The surface this nanobody covers is mostly helical, with neighbouring strands and loops adding to its edges. It belongs to a Myb/SANT-like domain-containing protein from the BOP clade of grasses, and the sequence may represent just one domain.

Target: MAVDGGHGGGNHPLRWTSPMSGFMLRRFVELIAGGVKTEKGFKEVHLNQVAKNCSEHFGLSIIGTQVYNHLRKWRARWVKISKLWDISGSLWDDNNYVISLEEENYLGHIKDHPKDVEYLNVPLENYVQMLAIFGSGIATEGMQ

Starting nanobody: EVQLVESGGGLVQAGGSLRLSCVASGIKSRHFVFAWYRQPPGNERDWVATIILPLLYYADSVKGRFTVSRDNAKNTLYLQMNSLEPEDTATYYCWDHFRKIWGQGTLVTVSS

Computed backbone of the complex, before any changes:
Amino acid sequence: MAVDGGHGGGNHPLRWTSPMSGFMLRRFVELIAGGVKTEKGFKEVHLNQVAKNCSEHFGLSIIGTQVYNHLRKWRARWVKISKLWDISGSLWDDNNYVISLEEENYLGHIKDHPKDVEYLNVPLENYVQMLAIFGSGIATEGMQ
Amino acid sequence: EVQLVESGGGLVQAGGSLRLSCVASGIKSRHFVFAWYRQPPGNERDWVATIILPLLYYADSVKGRFTVSRDNAKNTLYLQMNSLEPEDTATYYCWDHFRKIWGQGTLVTVSS
């Protein structure tokens, strides 16, 4: 048995690249599309299955806890997006998945919230996947 | 109150086509994950298709024969069923994944 150095995924953080994140999220979308019930979140069996898929695809030793932790980071991104939908003057481009602001409003917002540059006036990375995975986390709670 | 109402079921001969509708009432959000399931007589509900715009997912048994689509203006989900076979006989249900609700079902009978 090859012992990877990442026995504790929380103690040895995996570096997730953009292709790795996209692949992981698509695997969860496939689970949801096929009817996996997520009322209480994904079960350990689902996390381990996605970790196995990621490991095989990228030639890495990824475990379920690393997948869980990374999924939580994408949930946080979804929460941020949900809040930005509600800011004054924002418009939603459903064809390109862009939360847009006119330049004056954008510059004003970014002055106060500089980290929001990655979410405004740009196509939202993995938007459809986040919607499928996190949107059922309650239209009222997840979108507030 | 959110409700799903399926329609369009009926008796059809093998090789025929049928289009099911699922009207969602009381829904204001345009962001949906909807699915079609079917329950053959004496069996459990089986997954048929899921729509997460623009993505479409199908069970292997229906790929190439069934198409799911949505009319956003009417909040209506469709299932176009072509090349129907007797094993497609079932009660078809639509499912709203976000709200965890089922429709009442519409019966499709495919005769040989």

All structures and binding effects here are predicted by computer, with none measured at the bench. Each variant is made from the reference, the best design so far, and compared with it. Numbering runs sequentially along each chain and follows no antibody scheme.

## Isoleucine at 98

What happens when a CDR3 ring becomes a branched aliphatic side chain? F98I scores above the starting design and becomes the reference. The start has no reliable docking arrangement, whereas Ile98 now rests against the target's Gly135. Glycine leaves a helix backbone exposed, and a compact hydrophobic group may fit there more easily than a ring.

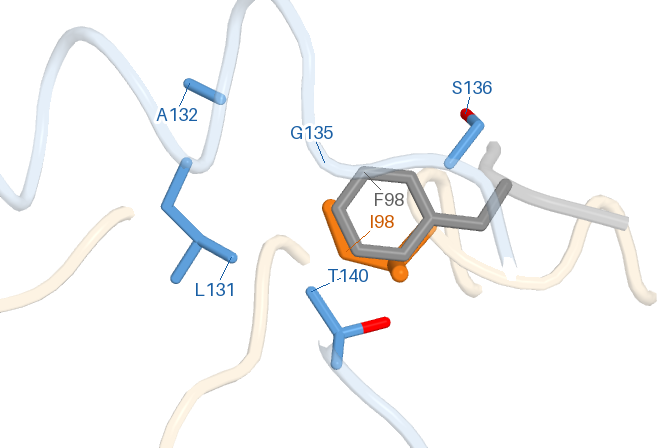
F98I near Leu131, Ala132 and Gly135, with the old side chain gray, the new one orange and target residues blue. These views use one predicted model apiece and draw its polar contacts as dashes; the description keeps to bonds found in a majority of the models.

## Isoleucine at 31

Does the same residue suit CDR1? H31I scores far below the reference. His31 hydrogen-bonds to the target's Asp94 and packs against Tyr97, Tyr127 and Leu131, but the variant cannot be placed with confidence. Isoleucine offers neither a polar ring nor a hydrogen bond, and either loss could matter.

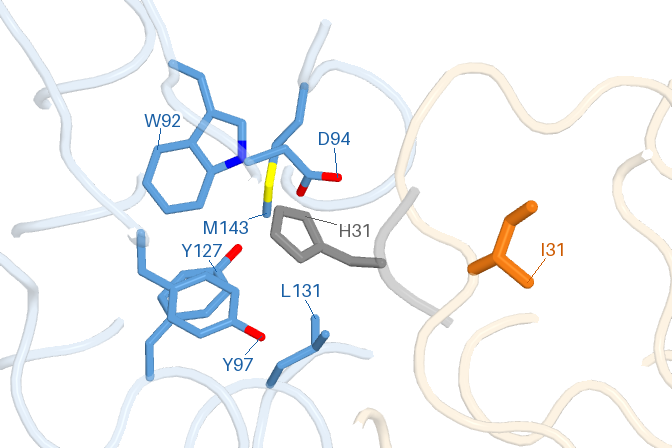
H31I laid onto the earlier design's pose, near Asp94, Tyr97, Tyr127 and Leu131.

## Valine at 98

Can this CDR3 side chain spare a carbon? I98V lands below the reference. Where isoleucine packs against the target's Gly135, valine only grazes it, along with Leu131, Ser136 and Thr140. It is probably too short to sit snugly.

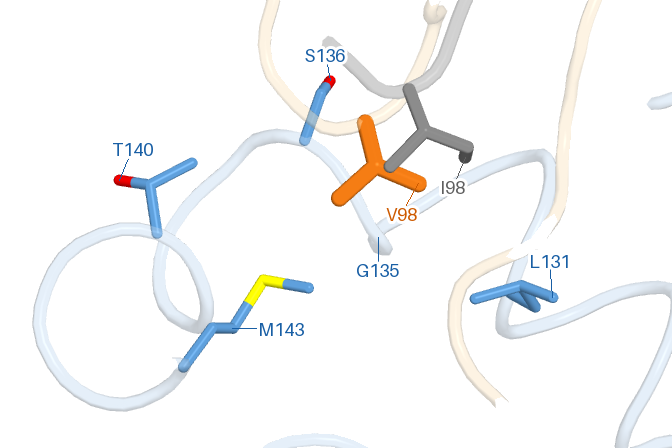
I98V beside Leu131, Gly135, Ser136 and Thr140.

## Tryptophan at 57

How does a larger aromatic fare in CDR2? Y57W scores well below the reference. Tyr57 lies against Val29, Glu30 and Ala33 on a target helix, while the tryptophan variant finds no convincing placement. Its double ring may be too broad for this spot.

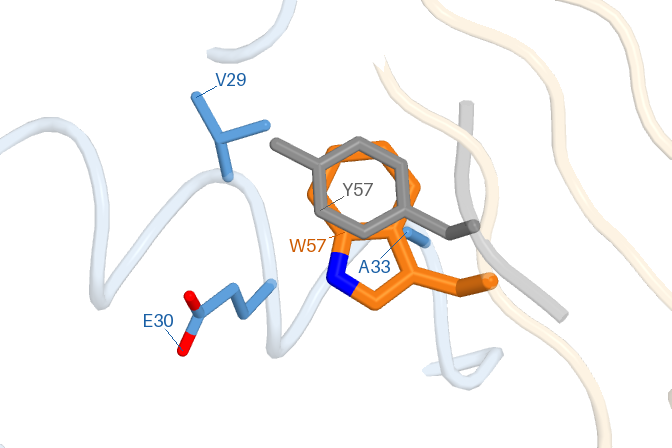
Y57W with the target's Val29, Glu30 and Ala33.

## Tyrosine at 100

What if a CDR3 lysine becomes aromatic? K100Y scores about level with the reference, which stays. Lys100 just brushes the target's Thr38 and Ser136. Tyrosine packs against Glu39 and Ser136 and hydrogen-bonds to the latter, yet these additions bring no evident benefit.

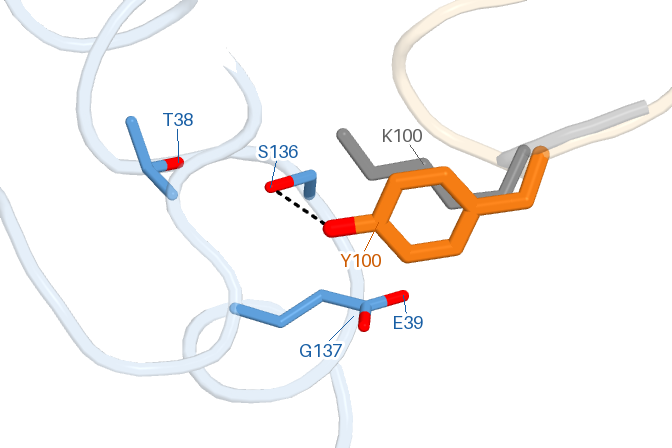
K100Y near Thr38, Glu39 and Ser136.

## Methionine at 57

Could a flexible hydrophobic chain replace the CDR2 tyrosine? Y57M falls far below the reference. The packing on the target's Val29, Glu30 and Ala33 gives way to an uncertain pose, suggesting that this helix needs a ring's flat, rigid face as well as hydrophobicity.

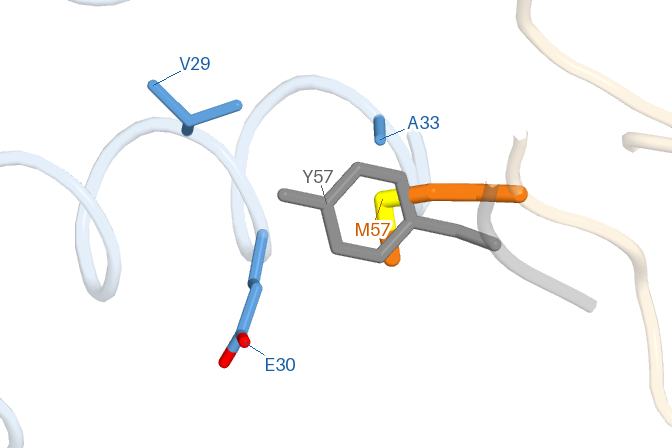
Y57M alongside Val29, Glu30 and Ala33.

## Tyrosine at 50

What does extra bulk do at the start of CDR2? With T50Y, the design scores far below the reference. Thr50 packs against the target's Ala33 and hydrogen-bonds to its backbone; with tyrosine, no dependable pose emerges. Such a close approach probably leaves no room for a ring.

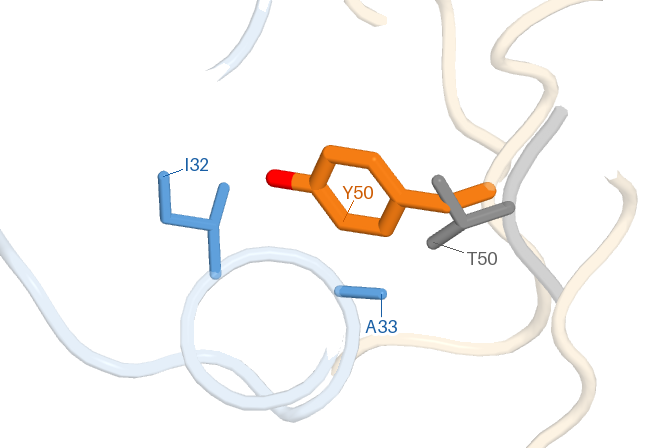
T50Y next to the target's Ile32 and Ala33.

## Glutamine at 100

How does a neutral amide compare with the CDR3 lysine? K100Q scores above the reference and replaces it. Lysine's glancing contacts with the target's Thr38 and Ser136 become firmer packing on Ser136. A shorter polar chain may suit this small hydroxyl-bearing partner, though packing alone cannot be the explanation, since tyrosine achieves that too.

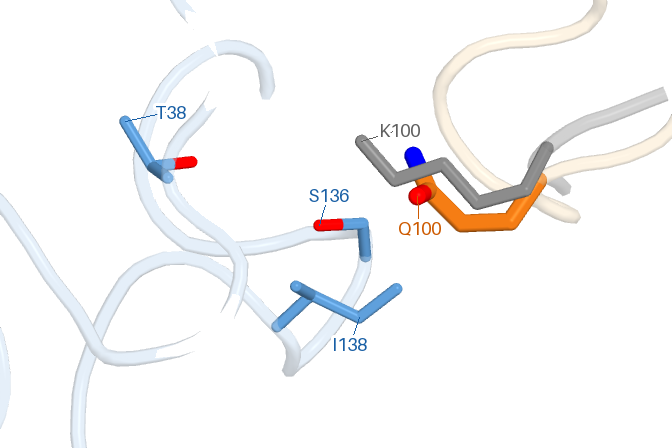
K100Q near Thr38, Ser136 and Ile138.

## Methionine at 30

Does the CDR1 arginine need its charged tip? R30M comes in below the reference. Arg30 packs against the target's Trp92, whereas methionine merely skims Asp94. Arginine's flat, positive end pairs well with aromatic rings, which may be what methionine misses.

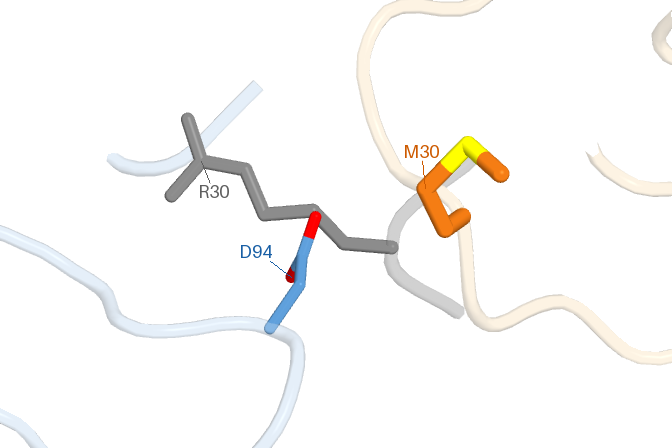
R30M near Asp94, with the old binder laid onto the new pose.

## Asparagine at 57

Would a small polar residue serve in place of Tyr57? Y57N scores far below the reference. Asparagine keeps the target's Ala33 but loses Val29 and Glu30. The binder shifts, with its His31 gaining contact with the target's Tyr97 and its Val33 leaving Leu131. The amide seems too small to cover the helix.

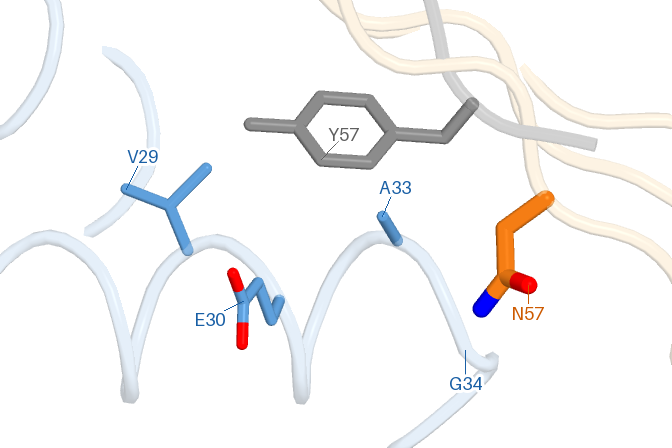
Y57N with Val29, Glu30, Ala33 and Gly34.

## Alanine at 32

What follows from removing a CDR1 ring? F32A scores much the same as the reference and is not kept. Phe32 has no consistent target contact, and alanine only lightly meets Leu131. Although the binder's Ile52 loses its packing on Ala132, the ring appears dispensable.

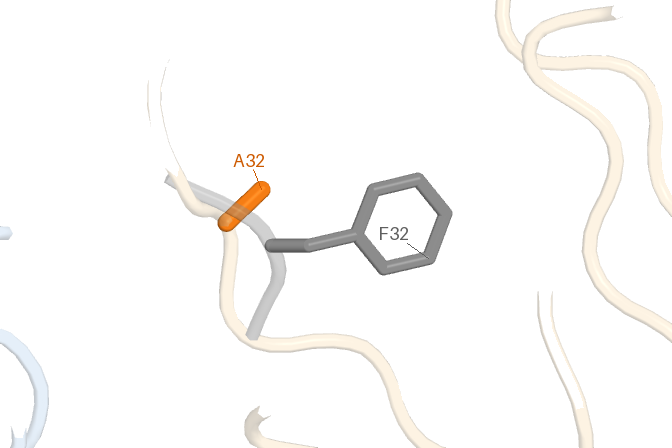
F32A, with no target residue close enough to draw.

## Phenylalanine at 53

Does enlarging a CDR2 leucine change anything? L53F roughly ties with the reference, which is retained. Leucine grazes the target's Tyr97 and Val128, and phenylalanine only Val128. Neither is firmly engaged in this pose, which may explain the tolerance.

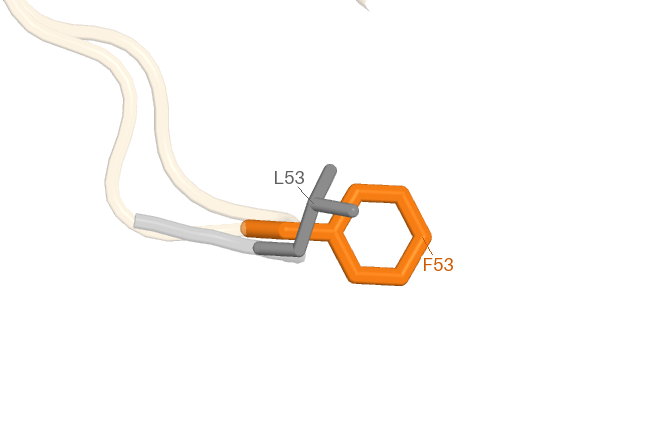
L53F, with no target residue within drawing distance.

## Tyrosine at 52

How does the neighbouring CDR2 position take a ring? I52Y scores far below the reference. Ile52 packs against the target's Ala132, but the variant has no trustworthy pose. Tyrosine is longer and has a polar tip, so it may crowd this small hydrophobic contact.

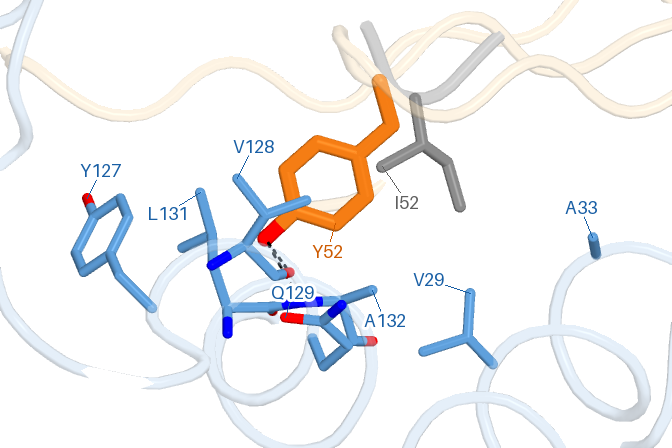
I52Y among Val128, Leu131, Ala132 and nearby target residues.

## Glutamate at 57

What about a negative charge in place of Tyr57? Y57E ends up far below the reference. Of tyrosine's three target partners, only Ala33 remains. The pose moves, letting the binder's His31 pack against and hydrogen-bond to Tyr97, and its Val33 meet Ala132. These gains apparently cannot replace the ring, and the target's Glu30 may also repel the carboxylate.

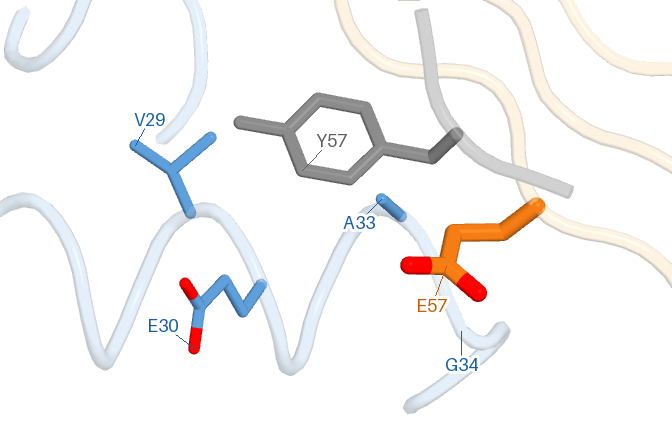
Y57E beside Val29, Glu30, Ala33 and Gly34.

## Asparagine at 54

What comes of replacing the CDR2 proline? P54N scores far above the reference and takes its place. Pro54 makes no lasting target contact, and Asn54 only brushes Tyr97. The larger changes lie elsewhere: the binder's Leu53 now packs against Tyr97 and Tyr127, and its Arg30 forms a backbone hydrogen bond with Tyr127. Releasing proline's constraint on the backbone plausibly lets the loop settle closer.

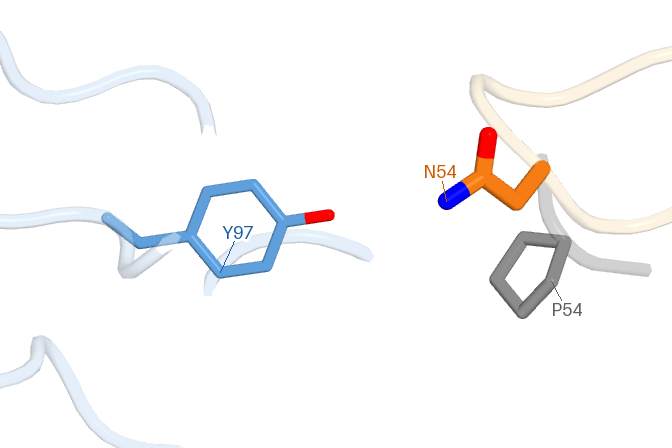
P54N near the target's Tyr97.

## Phenylalanine at 57

Does Tyr57 need its hydroxyl? Y57F scores on a par with the reference, so tyrosine stays. Both rings pack against the target's Val29 and Ala33. Together with the other substitutions here, this points to the six-membered ring as the useful feature.

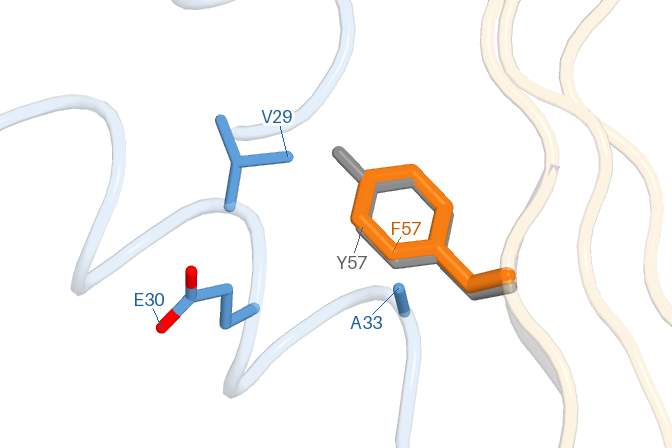
Y57F with Val29, Glu30 and Ala33.

## Tyrosine at 97

Can tyrosine stand in for the CDR3 histidine? H97Y scores far below the reference. Both pack against the target's Ile32, but histidine's hydrogen bond to the Ala132 backbone disappears, and the binder's Ile98 loses contact with Leu131. The longer ring probably misplaces its polar group and disturbs its neighbour.

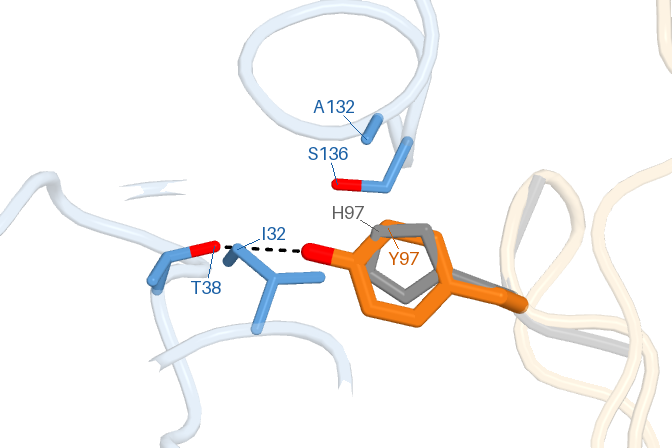
H97Y among Ile32, Thr38, Ala132 and Ser136.

## What this target wants

The best design overall carries P54N/F98I/K100Q. It scores far above the start and has a confidently predicted interface.

Final nanobody: EVQLVESGGGLVQAGGSLRLSCVASGIKSRHFVFAWYRQPPGNERDWVATIILNLLYYADSVKGRFTVSRDNAKNTLYLQMNSLEPEDTATYYCWDHIRQIWGQGTLVTVSS

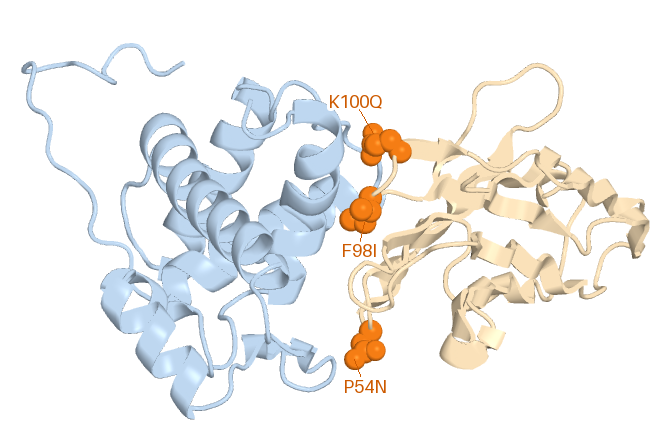
The final complex, with the target pale blue, the binder pale orange and the changed side chains as orange spheres.

Along the target helix bearing Val29, Ile32 and Ala33, the predictions favor tyrosine or phenylalanine at binder position 57 and a small hydrogen-bonding threonine at 50. The binder's framework Trp47, left unchanged throughout, also bonds to the Ala33 backbone.

Across the target's Tyr127 to Ser136, they favor aliphatic packing from the binder's Ile52 and Ile98, supported by Val33, Leu53 and Leu55. The binder's His97 supplies a hydrogen bond to the Ala132 backbone, and Gln100 meets Ser136. At position 54, asparagine is preferred to proline, apparently for what it lets other residues do.

In CDR1, the predictions favor keeping Arg30 and His31. In the final model both pack against the target's Trp85, Arg30 also reaches Trp92, and the binder's Ser29 provides the hydrogen bond to Asp94.

The changes they disfavor are tyrosine at binder positions 50, 52 or 97, valine at 98, aliphatic replacements at 30 or 31, and tryptophan or non-aromatic side chains at 57.